Interviewer: What is the target, and where is the site?

Designer: It is a nucleotidyltransferase domain-containing protein from Chloroflexota, possibly just one domain of it. The site spans helices, strands and loops, and mixes charged, aromatic and small residues.

Interviewer: Here is the target sequence: MTISEETLQSIVQRIVKEFKPQKIILFGSYARGEAKSSSDLDLVIIKDSNLPRTQRYAQVRRLFWGMGIPMDILVYTPQEFERYQSVPGSFTYTVTREGRVLYG

The starting binder is this antibody Fv: VH: QVQLQESGPGLVKPSETLSLTCTVSGYSITLSEYWNWIRQPFGKGLEWMGYIRVDGSTDFNPSLKNRVTISRDTSKNQFSLKLSSVTAADTAVYYCARLRLTGSLDYWGQGTTVTVSS VL: DIQMTQSPSSLSASVGDRVTITCRASQDIDKYLNWYQQKPGKAPKLLIYYTGILESGVPSRFSGSGSGTDYTFTISSLQPEDIATYFCQQGLLMALTFGGGTKLEIK

How should we read the results?

Designer: Structures and outcomes alike are computed rather than measured, with each substitution's effect inferred from a predicted interface. HC and LC mark the antibody's heavy and light chains, numbered sequentially along each, and residues without a chain label belong to the target.

Interviewer: The first trial makes HC Tyr34→Pro and HC Leu101→Ser, in the binding loops CDR-H1 and CDR-H3. What happens?

Designer: The starting antibody has no reliable placement on the target, so neither old residue has contacts to assign. Predicted binding is reduced. The variant cannot be placed either, so contacts offer no explanation, and the start remains the current lead.

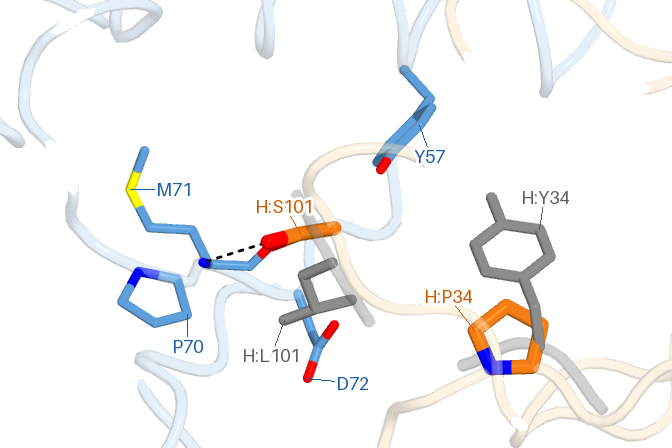
HC Leu101→Ser and HC Tyr34→Pro, with the old binder laid onto the new pose, old side chains gray, new ones orange, and target Tyr57, Pro70, Met71 and Asp72 blue. These views use one predicted model apiece and draw its polar contacts as dashes; the text counts only contacts that most of the models share.

Interviewer: What about HC Glu33→Tyr in CDR-H1, LC Ile53→Phe in CDR-L2 and LC Leu96→Ala in CDR-L3?

Designer: The old contacts are again unknown. This combination reduces predicted binding and is dropped. The pose stays too uncertain to suggest why.

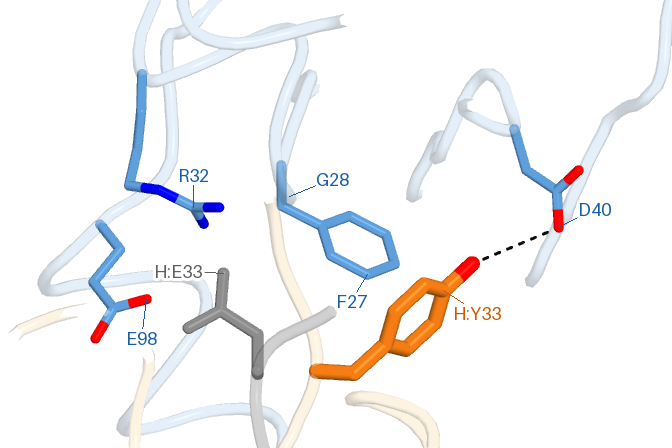
HC Glu33→Tyr with target Phe27, Arg32, Asp40 and Glu98.

Interviewer: And LC Ile53→Phe paired with LC Lys31→Glu, in CDR-L1?

Designer: From the same unplaced start, predicted binding is greatly improved, and this becomes the current lead. LC Glu31 rests against Arg53, while LC Phe53 lies against Arg53, Thr54 and Tyr57. Replacing a positive charge with a negative one beside arginine probably removes repulsion, and the ring offers the helix a broad surface. The phenylalanine did not rescue the previous combination, though, and neither substitution is tested alone.

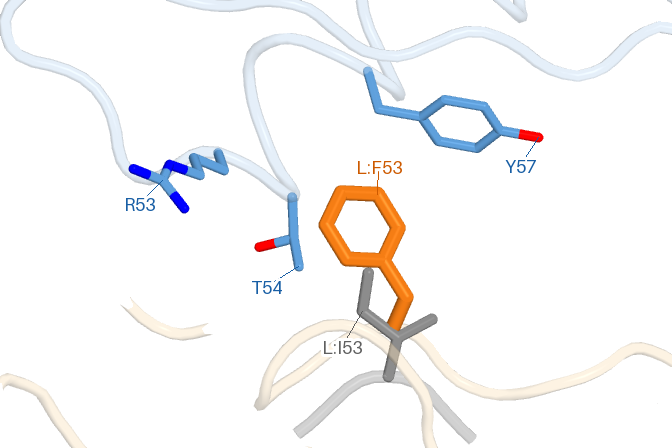
LC Ile53→Phe with target Arg53, Thr54 and Tyr57.

Interviewer: How do HC Arg100→Lys, LC Leu92→Trp and LC Met94→Pro fare?

Designer: In CDR-H3, HC Arg100 grazes Asp72. In CDR-L3, LC Leu92 contacts Tyr84, and LC Met94 touches Phe91 and shares a backbone hydrogen bond with Gly89. Predicted binding is greatly reduced, so none is kept. HC Lys100 forms salt bridges with Asp40 and Asp72, and LC Trp92 still meets Tyr84, but LC Pro94 has no stable contact and LC Asp28 loses its backbone bond to Tyr84. Proline cannot donate a backbone hydrogen bond and tryptophan is bulky, so together they may unsettle the loop.

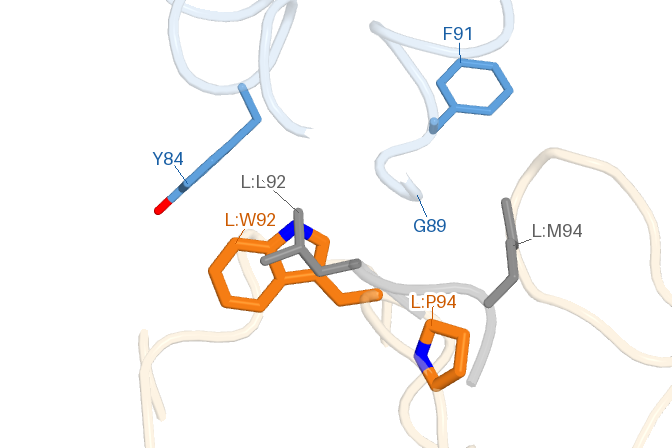
LC Leu92→Trp and LC Met94→Pro with target Tyr84, Gly89 and Phe91.

Interviewer: What comes of HC Glu33→Tyr, HC Thr102→Gln and LC Leu92→Phe?

Designer: HC Glu33 makes a salt bridge with Arg32 but sits near the like-charged Glu98. HC Thr102, in CDR-H3, contacts Leu74 and Phe91, and LC Leu92 contacts Tyr84. The trio improves predicted binding and is carried forward. HC Tyr33 brushes Asp40, HC Gln102 meets Phe91, and LC Phe92 lies against Tyr84. Nearby, LC Leu93 reaches Gly89, and HC Leu31 takes over a backbone bond to Arg32 from HC Thr30. Relief of repulsion and aromatic packing could both contribute.

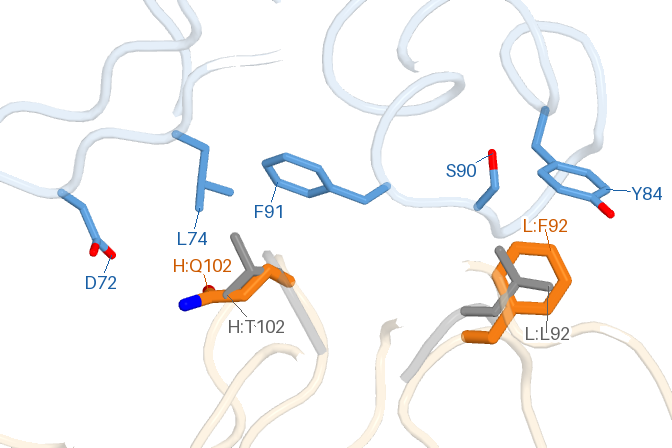
LC Leu92→Phe and HC Thr102→Gln with target Asp72, Leu74, Tyr84 and Phe91.

Interviewer: Next are HC Gln102→Val and, in CDR-L2, LC Tyr50→Val and LC Phe53→Leu. What do they do?

Designer: HC Gln102 touches Phe91. LC Tyr50 hydrogen-bonds to Arg53 and Tyr76 and leans on Leu74, while LC Phe53 covers Arg53, Thr54 and Tyr57. Predicted binding is sharply reduced, and the current lead stands. HC Val102 contacts Leu74 and Phe91, but LC Val50 only skims Arg53 and Leu74, and LC Leu53 loses Arg53. The smaller light-chain residues probably leave this patch underfilled.

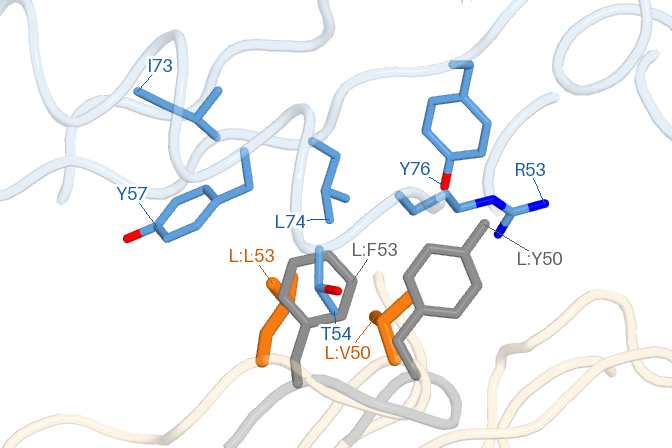
LC Phe53→Leu and LC Tyr50→Val with target Arg53, Thr54, Tyr57, Leu74 and Tyr76.

Interviewer: What about LC Tyr50→Arg with LC Met94→Pro?

Designer: LC Tyr50 has those same contacts, while LC Met94 by now has no persistent partner. Predicted binding is improved, and both substitutions stay. LC Arg50 lies against Leu74 without the tyrosine's hydrogen bonds, LC Pro94 grazes Gly89, and LC Leu93 gains Val87 and Ser90. Arginine's long chain may supply reach that valine lacks. Proline may shape CDR-L3 usefully here, though its earlier appearance in a losing combination suggests context matters.

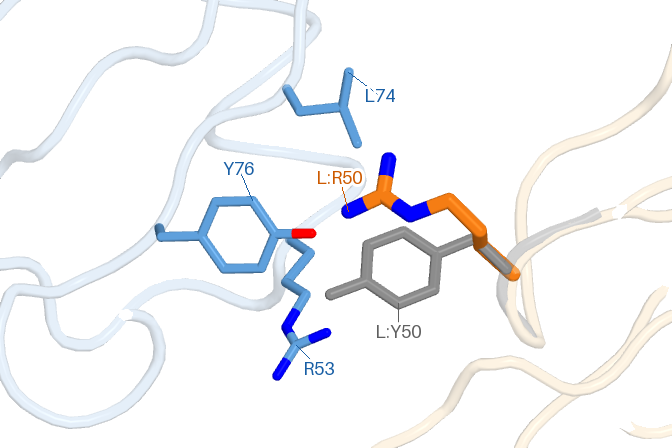
LC Tyr50→Arg with target Arg53, Leu74 and Tyr76.

Interviewer: And HC Leu31→Val, HC Ser32→Ile and LC Gly52→Ser?

Designer: In CDR-H1, HC Leu31 rests on Lys36, and HC Ser32 lightly touches Gly28, Ser29, Arg32 and Asp42. LC Gly52, in CDR-L2, grazes Thr54. The set is discarded, with predicted binding greatly reduced. HC Val31 makes only glancing contacts, HC Ile32 presses against Gly28 and Ser29, and LC Ser52 still grazes Thr54. Adjacent side chains that branch close to the backbone may fit this polar patch poorly.

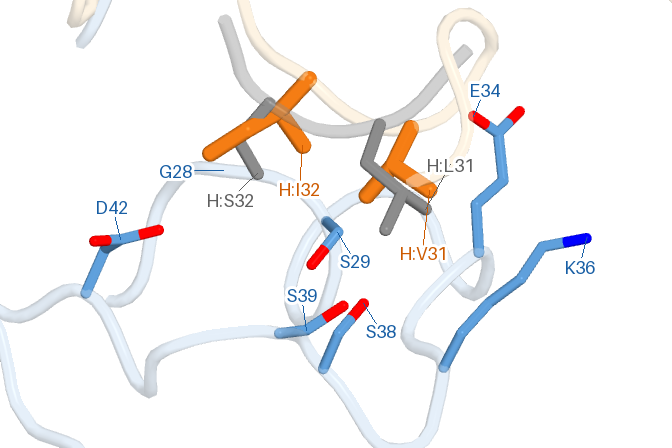
HC Leu31→Val and HC Ser32→Ile with target Gly28, Ser29, Glu34, Lys36 and Asp42.

Interviewer: What follows from LC Glu31→Arg and LC Tyr32→Phe, both in CDR-L1?

Designer: LC Glu31 has a salt bridge with Arg53, and LC Tyr32 hydrogen-bonds to Tyr76 and touches Phe91. Predicted binding is greatly reduced, so neither is adopted. The antibody no longer has a dependable pose. Repulsion from Arg53 is a likely cause, although the tyrosine's hydroxyl disappears at the same time.

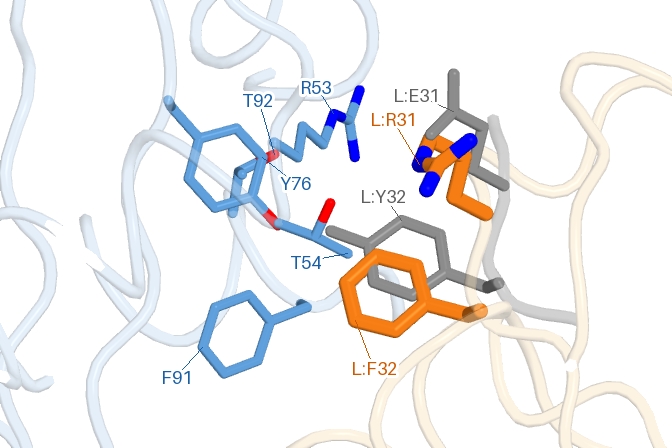
LC Tyr32→Phe and LC Glu31→Arg with target Arg53, Tyr76 and Phe91.

Interviewer: How about HC Ser32→Glu, LC Tyr32→Leu and LC Tyr49→Pro?

Designer: HC Ser32 skims the patch around Ser29, LC Tyr32 engages Tyr76 and Phe91, and the framework residue LC Tyr49 has no consistent contact. Improved predicted binding makes this the current lead. HC Glu32 sits against Ser29 and hydrogen-bonds to it, despite the nearby negative Asp42, while neither new light-chain residue holds a contact. The new bond may explain the gain, but it is not isolated. The contacts of LC Tyr32 appear dispensable, which supports charge as the problem in the previous trial.

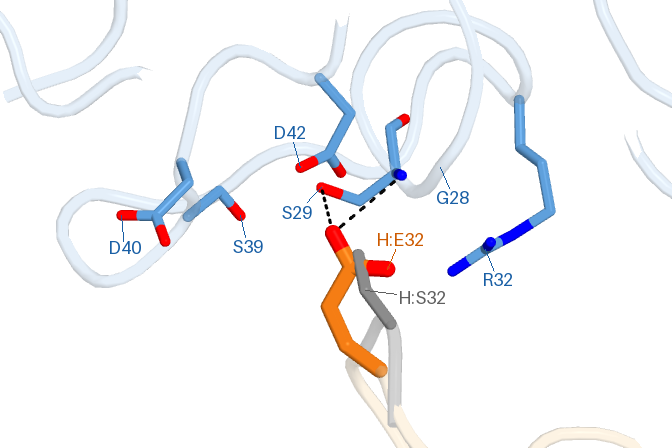
HC Ser32→Glu with target Gly28, Ser29, Arg32, Asp40 and Asp42.

Interviewer: What happens with HC Leu31→Phe and LC Phe53→Tyr?

Designer: HC Leu31 has a backbone bond to Arg32 and rests on Lys36, and LC Phe53 spans Arg53, Thr54 and Tyr57. The pair reduces predicted binding and is left behind. HC Phe31 keeps the same contacts, while LC Tyr53 trades packing against Arg53 for a hydrogen bond to its backbone. That bond may not repay the lost packing and the cost of taking a hydroxyl out of water.

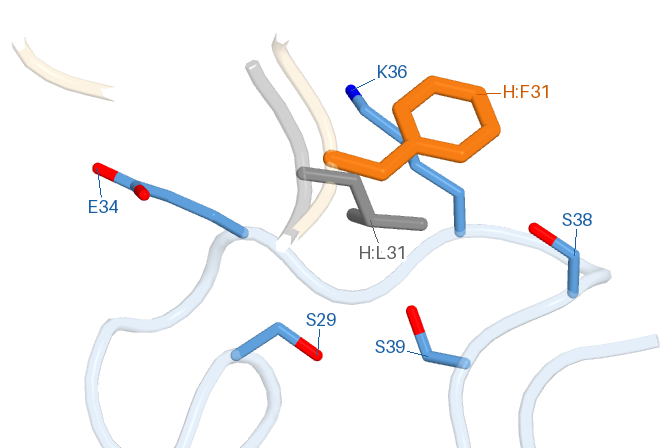
HC Leu31→Phe with target Ser29, Glu34 and Lys36.

Interviewer: And LC Asp30→Phe, LC Arg50→Leu and LC Phe53→Leu?

Designer: LC Asp30, in CDR-L1, holds Arg53 through a salt bridge and a backbone bond, and touches Tyr84. LC Arg50 meets Leu74, and LC Phe53 covers its helical patch. There is a large reduction in predicted binding, so the current lead holds. The pose shifts. LC Phe30 keeps the backbone bond and contacts Arg83, but the salt bridge is gone, as is the one from LC Asp28 to Arg83. LC Leu50 scarcely reaches Leu74, and LC Leu53 again misses Arg53. Lost charge pairing and looser packing probably add up.

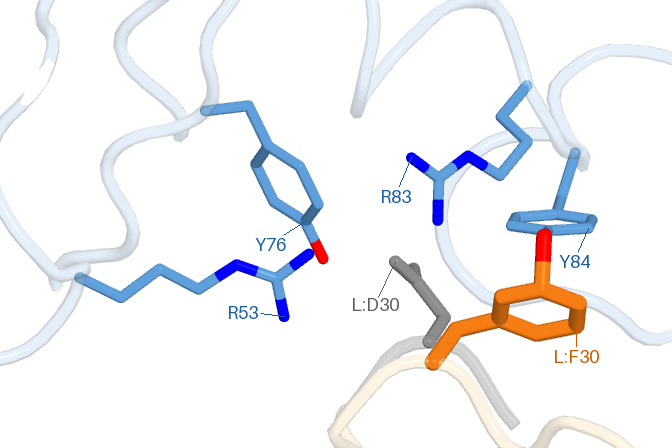
LC Asp30→Phe with target Arg53, Tyr76, Arg83 and Tyr84.

Interviewer: What do HC Leu31→Ile and HC Tyr33→Lys bring?

Designer: HC Leu31 contacts Arg32 and Lys36, and HC Tyr33 brushes Asp40. Predicted binding is essentially unchanged, and the pair is not taken up. Both replacements reproduce the old contacts, with no salt bridge from the lysine. Isoleucine seems an adequate stand-in, and HC position 33 looks peripheral in this pose.

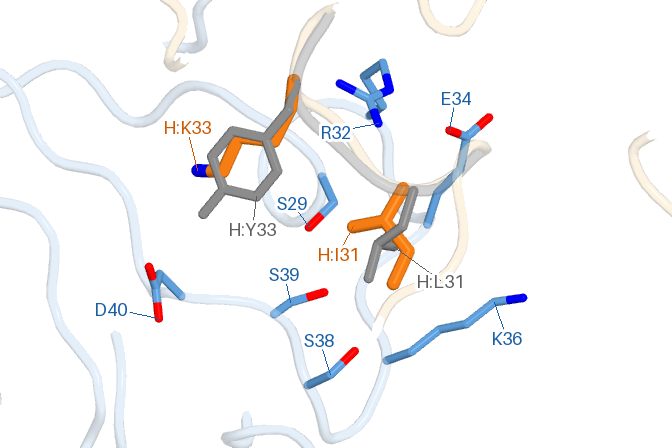
HC Leu31→Ile and HC Tyr33→Lys with target Arg32, Lys36 and Asp40.

Interviewer: What about HC Leu101→Gln and HC Gln102→Glu?

Designer: HC Leu101 lies against Phe27 and Phe91. HC Gln102 now hydrogen-bonds to Asp72 and touches Leu74 and Phe91. These substitutions leave predicted binding about the same, and the current lead is retained. HC Gln101 keeps both aromatic partners, while HC Glu102 keeps Phe91 but puts a negative charge near Asp72. The contacts do not explain why that is tolerated.

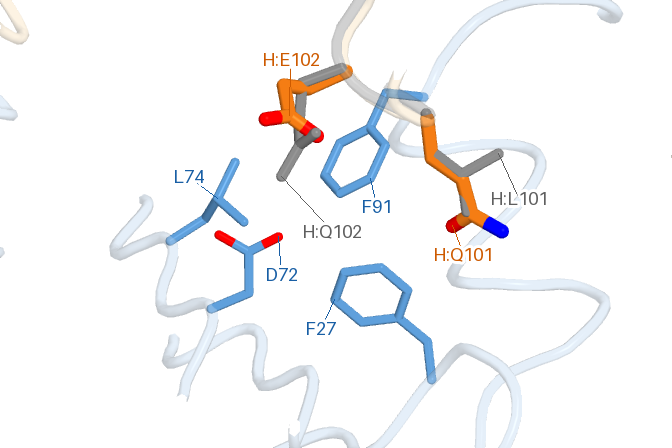
HC Leu101→Gln and HC Gln102→Glu with target Phe27, Asp72, Leu74 and Phe91.

Interviewer: How do LC Asp28→Asn, LC Glu31→Lys and LC Leu93→Ser fare?

Designer: In CDR-L1, LC Asp28 forms a salt bridge with Arg83 and hydrogen-bonds to Tyr84, and LC Glu31 pairs with Arg53. In CDR-L3, LC Leu93 lies along Val87, Gly89 and Ser90. Predicted binding is greatly reduced, and the set is dropped. No trustworthy pose remains. Removing acids that face arginines while shrinking a hydrophobic contact could account for this, though the effects cannot be separated.

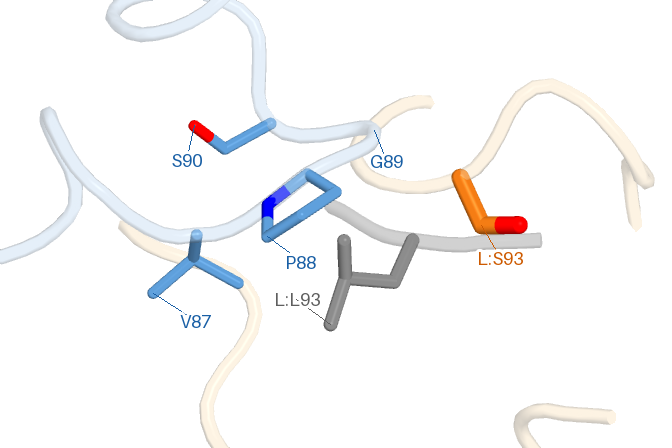
LC Leu93→Ser with target Val87, Pro88, Gly89 and Ser90.

Interviewer: Which design is best overall?

Designer: The one from the tenth trial, with a confidently modelled interface and predicted binding greatly improved over the start. Its HC carries Ser32→Glu, Glu33→Tyr and Thr102→Gln. Its LC carries Lys31→Glu, Tyr32→Leu, Tyr49→Pro, Tyr50→Arg, Ile53→Phe, Leu92→Phe and Met94→Pro.

Its sequence is: VH: QVQLQESGPGLVKPSETLSLTCTVSGYSITLEYYWNWIRQPFGKGLEWMGYIRVDGSTDFNPSLKNRVTISRDTSKNQFSLKLSSVTAADTAVYYCARLRLQGSLDYWGQGTTVTVSS VL: DIQMTQSPSSLSASVGDRVTITCRASQDIDELLNWYQQKPGKAPKLLIPRTGFLESGVPSRFSGSGSGTDYTFTISSLQPEDIATYFCQQGFLPALTFGGGTKLEIK

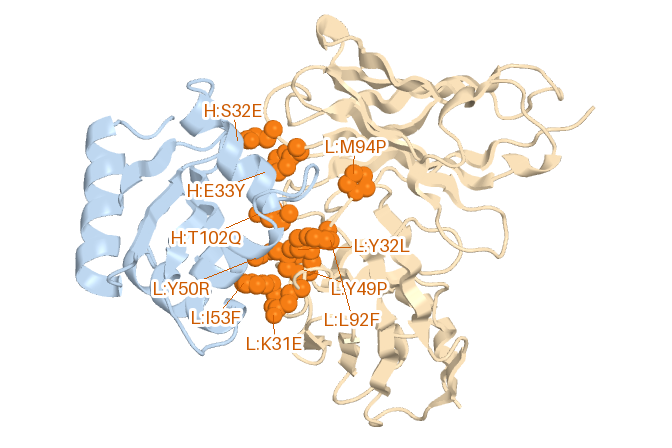
The whole final complex, with the target pale blue, the binder pale orange and side chains that differ from the start as orange spheres.

Interviewer: So what does this target want from a binder?

Designer: The predictions favor an acidic CDR-L1, with LC Asp30 and LC Glu31 facing Arg53 and LC Asp28 facing Arg83. Around it they favor close packing: LC Phe53 across Arg53, Thr54 and Tyr57, a long side chain at LC 50 reaching Leu74, LC Phe92 against Tyr84, and LC Leu93 along the loop from Val87 to Ser90. On the heavy chain they favor leucine or isoleucine at HC 31 beside Lys36 and a hydrogen-bonding glutamate at HC 32 beside Ser29. HC 101 and HC 102 cover Phe91 and tolerate some polar variation.

They disfavor combinations that put a positive charge at LC 31, remove the neighboring acids, shorten LC 50 and LC 53, or place valine and isoleucine together at HC 31 and HC 32. Since every trial changes several residues, each single-position preference remains an inference.